# Designing a minibinder for an SseB-like protein

The target is a type III secretion system (T3SS) SseB-like protein from Actinomycetes, or possibly one domain of it.

Target sequence: MGDALEAVIAPPSLLRAVGSDLSAVVSVTLSEGLVLVPVTEALASGDDPAAEAPSGFVRLTVPLVERVTAWSARGPVAYVEADSFGGTGSQRALVWDRGVVDLGPLHLPVGEPTPGEGTPIARALRRPGVVVGPDERDEFDAAGLGAHRSTEAWAQVATPHDA

Starting binder: MFKEILKKKGKELKENPTKDNLYDVYSELQAIYDPEEYKEAVKALGEALGSKEFGKEVIKLYKEKQKKNPGAVLTFKELVKLYKKYFQ

The two are predicted to dock like this:
């Protein structure tokens, strides 16, 4: 499929089940004690196949916003989109913390230079605490988001959250 | 086409070995979906950098990852570690 990544990144303790209907929520453990939840079409649409994603986001639908807002009650929850693998294309990001938007919405269009503060995804990943090491280019790489090319590829290796 | 691109970017990396130039090489490798094109491009990269053994090691890791998960690719960190082994 394409090289698009749509994902929630957060500490696993924040992604505890908030009801019985979380079968679409799966995760992959990242190297720094965070998890990545691939935002598949099933997770984005939930029970509403007509669910819309506002403000140019691909999979950040209203139902998903409600869910990640609730998840953020006790700490930062990042949502990221990259439409070109490796974090080199256009990007969008938001971070919620304590039930409100803490950062964003951020957008870096295709072909625009990276801002001095970093890409939308790099900035978003700083909030849950990603630290860039000497062999890493930025937070995208430090968090290991480059290990798989797409949301669906991540979903294939994911397991039920906090199982 | 990827062979010529990686040969050119490999020469640029050899002449100016910066993290940004290594990332440019990484980004071009990530654009290659066909395994045979990937291997040919990595061979050209290794030759351009002056080490066929580096190219062989990248291909070996790629094959190992593909066996475990056909959708898996090298991360930049993995490429940096191999690069440092041969060109540090």
């Amino acid at each position: 499929m394409g090289d698009a990544l749509e994902a929630v990144i957060a500490p696993p303790s924040l992604l505890r089940a908030v009801g019985s209907d979380l079968s679409a929520v799966v995760s992959v453990t990242l190297s720094e004690g965070l998890v990545l939840v691939p935002v598949t079409e099933a997770l984005a649409s939930g029970d509403d196949p007509a669910a819309e994603a506002p403000s140019g986001f691909v999979r950040l639908t209203v139902p998903l916003v409600e869910r990640v807002t609730a998840w953020s009650a006790r700490g930062p929850v990042a949502y990221v989109e990259a439409d070109s693998f490796g974090g080199t294309g256009s990007q969008r990001a938001l971070v919620w913390d304590r039930g409100v938007v803490d950062l964003g919405p951020l957008h870096l269009p295709v072909g625009e230079p990276t801002p001095g503060e970093g890409t939308p995804i790099a900035r978003a990943l700083r909030r849950p605490g990603v630290v860039v090491g000497p062999d890493e280019r930025d937070e995208f790489d430090a968090a290991g988001l480059g290990a798989h090319r797409s949301t669906e590829a991540w979903a294939q290796v994911a397991t039920p959250h906090d199982a | 086409m990827f062979k010529e691109i990686l040969k050119k970017k490999g020469k640029e990396l050899k002449e100016n070995p910066t993290k940004d130039n290594l990332y440019d090489v990484y980004s071009e490798l990530q654009a290659i979906y066909d395994p045979e094109e990937y291997k040919e491009a990595v061979k050209a990269l290794g030759e351009a950098l002056g080490s066929k053994e580096f190219g062989k090691e990248v291909i070996k890791l790629y094959k190992e990852k593909q066996k475990k998960n056909p959708g898996a690719v090298l991360t930049f960190k993995e490429l940096v570690k191999l690069y440092k082994k041969y060109f540090q």

Every structure and every change in binding described here is a computed prediction, not a measurement.

1. What does N69R, in a loop of the starting binder, do? The design is predicted to bind worse. N69 only grazes the target's H148 and V157, and with arginine the binder can no longer be placed reliably. Such faint contacts do not explain the loss. The starting binder remains the current lead.

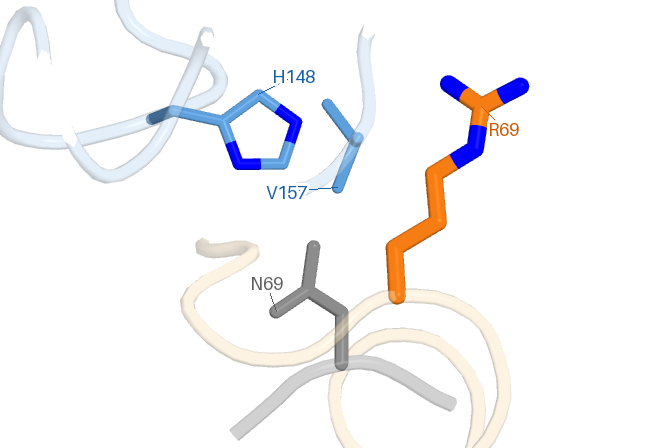
N69R beside target H148 and V157, with the old side chain gray, the new one orange and target residues blue. Each close-up shows one of several predicted models, with close polar atoms joined by dashes; the description keeps to bonds found in a majority of the models.

2. How does Q30R, in the binder's second helix, fare? Predicted affinity increases sharply. Q30 offers a hydrogen bond from its backbone to target R149. Arginine keeps it, forms a salt bridge with target D3, rests against F85 and G146, and hydrogen-bonds to the backbone of G146 and H148. Its long, positive side chain seems well suited to reaching both an acid and an exposed loop backbone. The binder's T75 and K77 also gain contacts, and this design becomes the current lead.

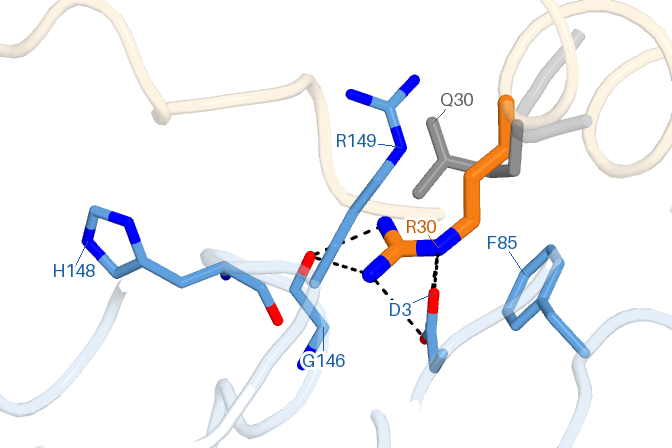
Q30R with target D3, F85, G146, H148 and R149.

3. What if the current lead takes R30Y together with Y33W, in the loop just after that helix? It is predicted to bind far worse, and its position on the target becomes uncertain. Tyrosine cannot form R30's salt bridge, while tryptophan enlarges a ring that lay against target R149. This pair alone cannot tell us which matters more.

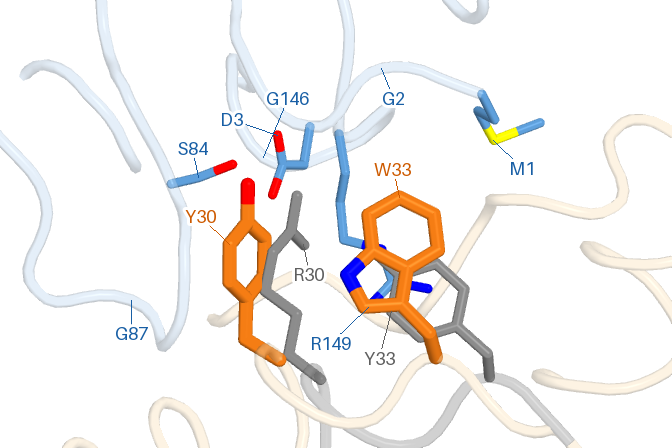
R30Y and Y33W with target M1, G2, D3, G146 and R149.

4. And R30Y by itself? Predicted affinity decreases steeply, with no dependable placement of the binder. This edit is therefore enough for a large loss, probably because a neutral, rigid ring replaces the charge that paired with target D3.

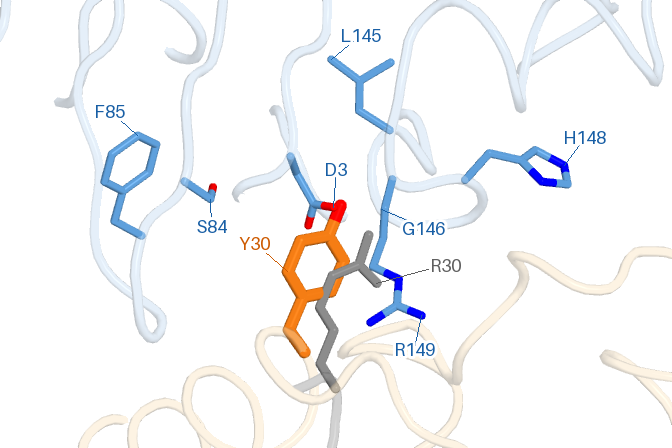
R30Y with target D3, F85, G146, H148 and R149.

5. What comes of V80A, in the binder's fifth helix? The design is predicted to bind worse. Valine rests against target D135, which the shorter alanine hardly reaches. Binder T75 also loses its contact with target G146, and K77 loses some of its hold on D141 and A142. Valine's bulk may help seat this whole stretch.

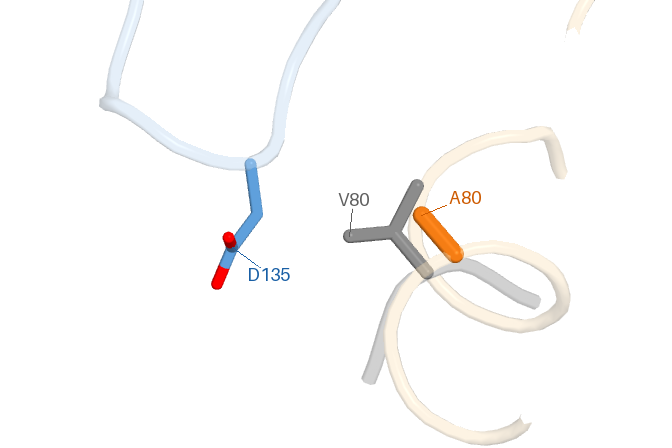
V80A beside target D135.

6. How does K77R, which keeps a positive charge in that same helix, compare with the current lead? Predicted affinity decreases. Lysine forms a salt bridge with target E136, lies against D141 and hydrogen-bonds to the backbone of A142, while its own backbone bonds to D141. Arginine retains only the E136 interactions, and binder V73 and T75 lose some packing against target A147 and G146. The slimmer tip of lysine appears to fit better.

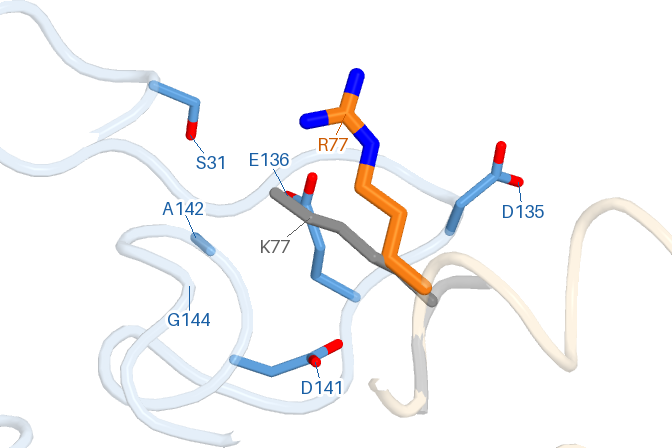
K77R with target E136, D141, A142 and G144.

7. What happens when R30Y is paired with K77F? The binder is predicted to bind far worse, and no trustworthy arrangement emerges. The two rings remove the charges that met target D3 and E136. Since R30Y causes a large loss alone, we cannot read off the cost of K77F.

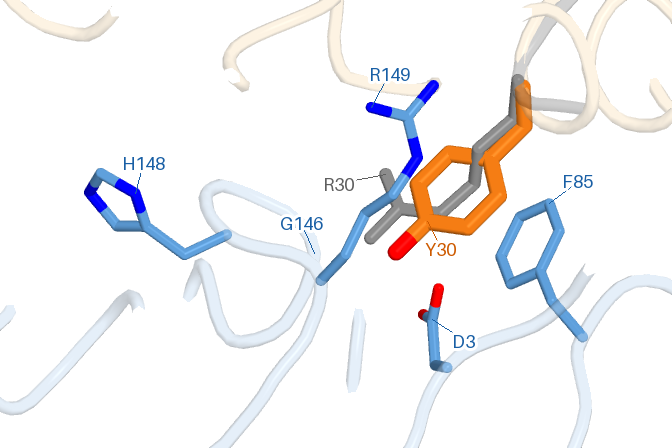
R30Y, laid onto the earlier design's pose, with target D3, F85, G146, H148 and R149.

8. What about reversing a charge with R30D? Predicted affinity decreases greatly, and where the binder sits is unclear. Aspartate is short, would repel target D3, and cannot donate arginine's hydrogen bonds to the backbone of G146 and H148. Any of these could contribute.

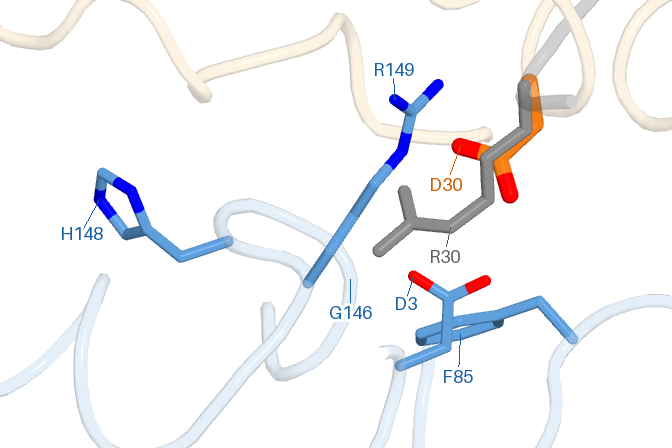
R30D with target D3, F85, G146, H148 and R149.

9. How does R30Y do alongside Y33I? This design is predicted to bind much worse and has no reliable modelled position. Isoleucine replaces the flat ring that met target R149 with a branched side chain, but R30Y could account for the result without it.

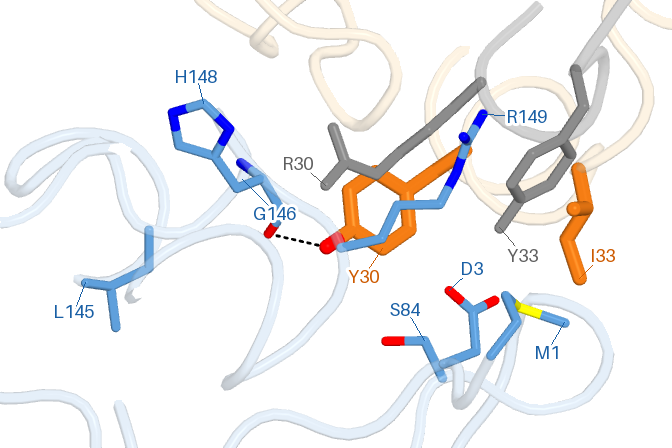
R30Y and Y33I with target M1, D3, G146, H148 and R149.

10. What follows from Y62F, in the fourth helix, with V73A, in the loop before the fifth? Predicted affinity increases markedly. Neither residue at 62 makes lasting contact with the target. A73 keeps valine's backbone-to-backbone hydrogen bond with target A147 and its contact with R149, but no longer packs against A147. Binder Y33 now touches target G2 and bonds to the backbone of D3, although binder R30 comes close to the like-charged R149. The binder may settle differently, but these contacts do not clearly explain the gain, and neither edit can be credited alone. Both enter the current lead.

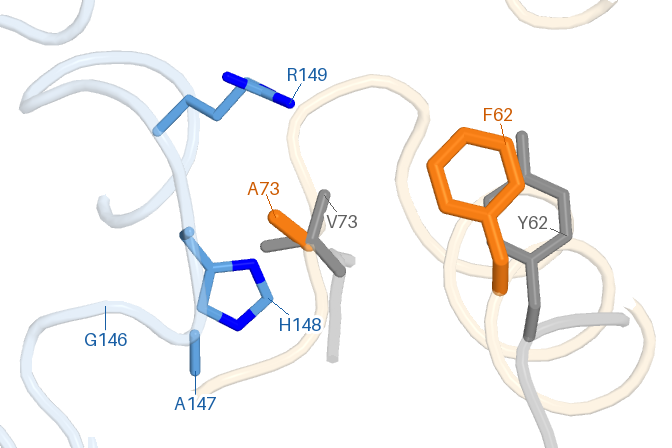
V73A and Y62F with target G146, A147, H148 and R149.

11. What do the loop edits N69F and L74K do to this lead? It is predicted to bind far worse, with its placement left in doubt. In the current lead, N69 hydrogen-bonds to target H148 and the backbone of A153, and nestles against Q156 and V157. L74 merely brushes target G146. Phenylalanine cannot make those side-chain bonds, a plausible cause, though the added lysine may also matter.

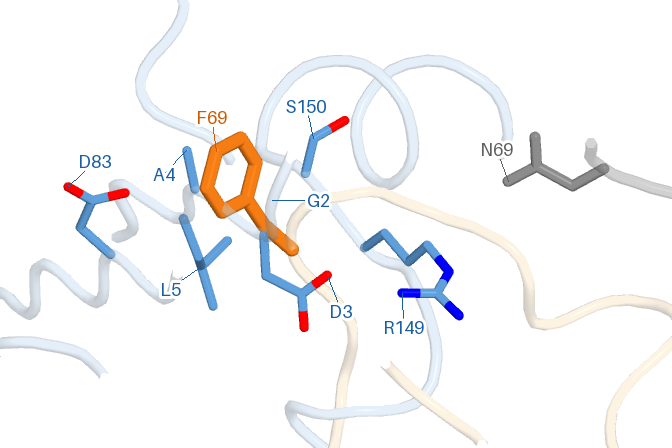
N69F, laid onto the earlier design's pose, with target G2, D3, D83, R149 and S150.

12. What is the effect of A72W, in the same loop? Predicted affinity is about unchanged. Alanine skims target A147, H148 and R149, whereas tryptophan leans against H148, and binder F76 gains contact with target E136. There seems to be room for a large ring but little reward for it, so the edit is not kept.

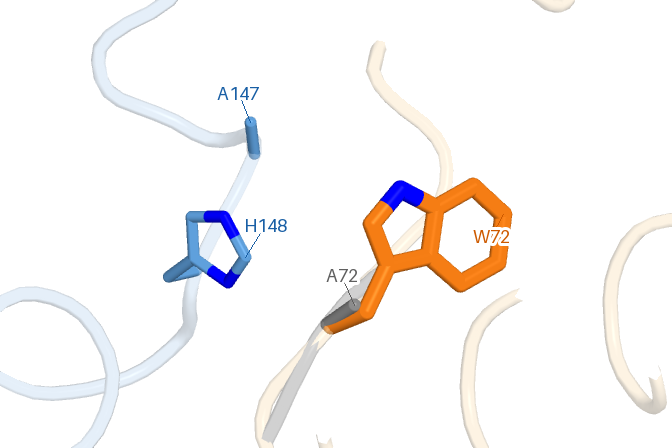
A72W beside target A147 and H148.

13. What about K19W with Y23D, both in the second helix? The design is predicted to bind about as well as the current lead. W19 trades lysine's hydrogen bonds to the backbone of target P134 and E136 for packing against D135 and R137. D23 forms a salt bridge with R137 where tyrosine lay against it, and binder Y26 now touches R137 too. However, binder D20 loses its own bridge to R137, and Y33 and F76 lose hydrogen bonds to the target. The gains and losses may cancel, and the lead stands.

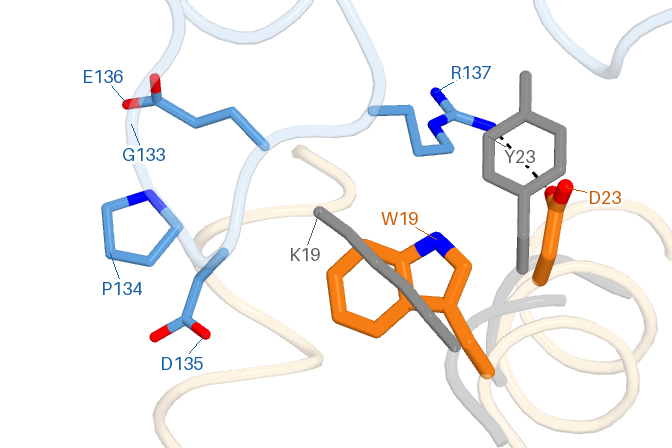
K19W and Y23D with target P134, D135, E136 and R137.

14. How does A73M combine with K77R? Predicted affinity decreases. Methionine makes the same contacts as alanine, with target A147 and R149. R77 keeps the E136 salt bridge and its backbone bond to D141, but gives up lysine's packing against D141 and its bond to A142. That echoes K77R alone and makes it the likelier cause, though A73M is not tested separately.

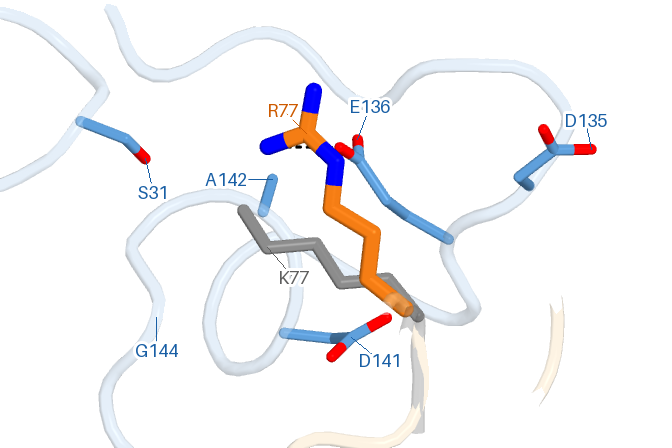
K77R with target E136, D141, A142 and G144.

15. What if the binder's loop takes N69Q and G71H? It is predicted to bind far worse. Q69 still bonds to target H148 and A153 and adds a bond to Q156, but leaves V157. G71's backbone paired with that of target R149, and H71 still bonds to R149, though no longer backbone to backbone. Binder Y33 gains a bond to R149, while I32 loses one and A73 loses its hold on A147 and R149. Replacing flexible glycine or lengthening residue 69 may pull the loop out of alignment.

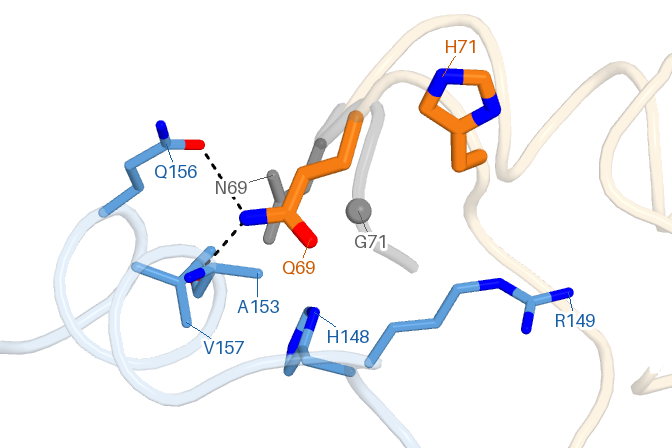
N69Q and G71H with target H148, R149, A153, Q156 and V157.

16. What results from R30S with N69K? Predicted affinity decreases heavily, and the modelled complex is unreliable. Serine lacks the reach and charge for a salt bridge with target D3. Lysine replaces the compact amide that bonded to H148 and A153 with a long, charged chain. Either edit, or both, could be responsible.

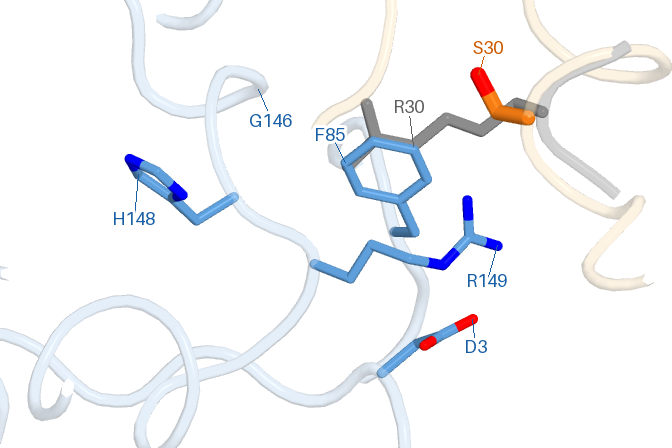
R30S with target D3, F85, G146, H148 and R149.

17. How does the current lead respond to R30Y with A72M? It is predicted to bind far worse. Y30 keeps the hydrogen bonds to target G146 and R149 and rests against both, but the D3 salt bridge is gone. Binder Y33 loses contact with target G2 and D3, and N69 loses its bond to H148. M72 lies against H148, as the tolerated tryptophan did, so the missing arginine is the likelier cause.

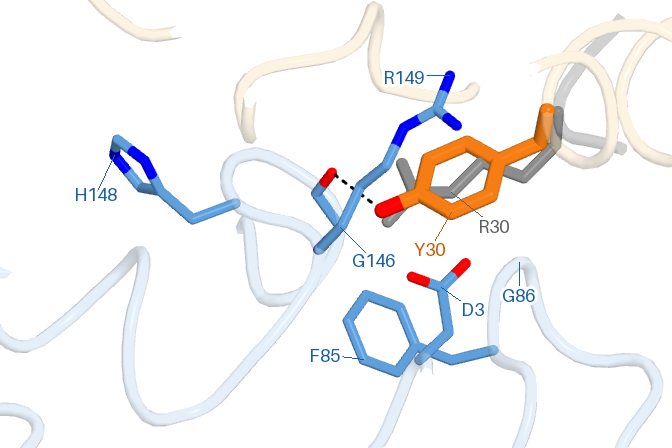
R30Y with target D3, F85, G146, H148 and R149.

The best design overall is design 10, carrying Q30R, Y62F and V73A. It is predicted to bind far better than the starting binder, and its interface is modelled with confidence.

Final binder: MFKEILKKKGKELKENPTKDNLYDVYSELRAIYDPEEYKEAVKALGEALGSKEFGKEVIKLFKEKQKKNPGAALTFKELVKLYKKYFQ

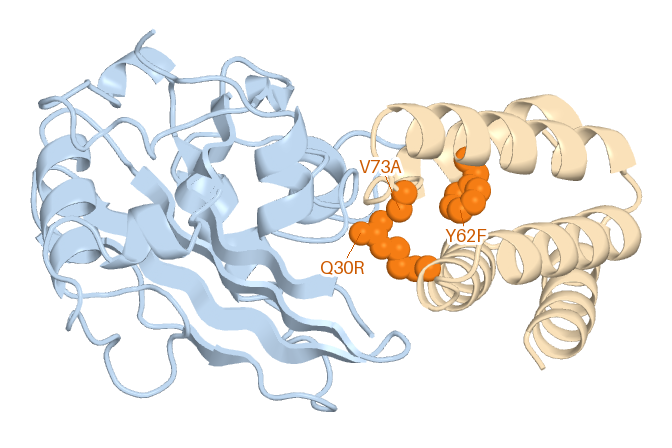
The final complex, with the target pale blue, the binder pale orange and the side chains that differ from the start as orange spheres.

So what does this target want from a binder? The predictions most clearly favor arginine at binder position 30, reaching target D3 and the loop backbone around G146. Every design that replaces it, with tyrosine, aspartate or serine, has much lower predicted affinity.

Along target A147 to R149, they favor a closely fitted binder loop, with G71 and A73 pairing backbone to backbone and the small amide of N69 meeting H148 and A153. Binder Y33 rests against R149 and the target's first residues. A73 and F62 are supported only as a pair.

At the target's acidic patch, they favor lysine at binder position 77 for E136, D141 and A142, and valine at 80 against D135. Binder K84 also bridges to D135, and F76 lies against R137 and D141, though neither is varied.

Position 72 tolerates tryptophan, and 19 and 23 tolerate a joint change that keeps target R137 paired with an acid, all without predicted gain. The predictions argue against losing the charge at 30, putting arginine at 77, shrinking 80, or enlarging 69, although most of the evidence at 69 comes from combined edits.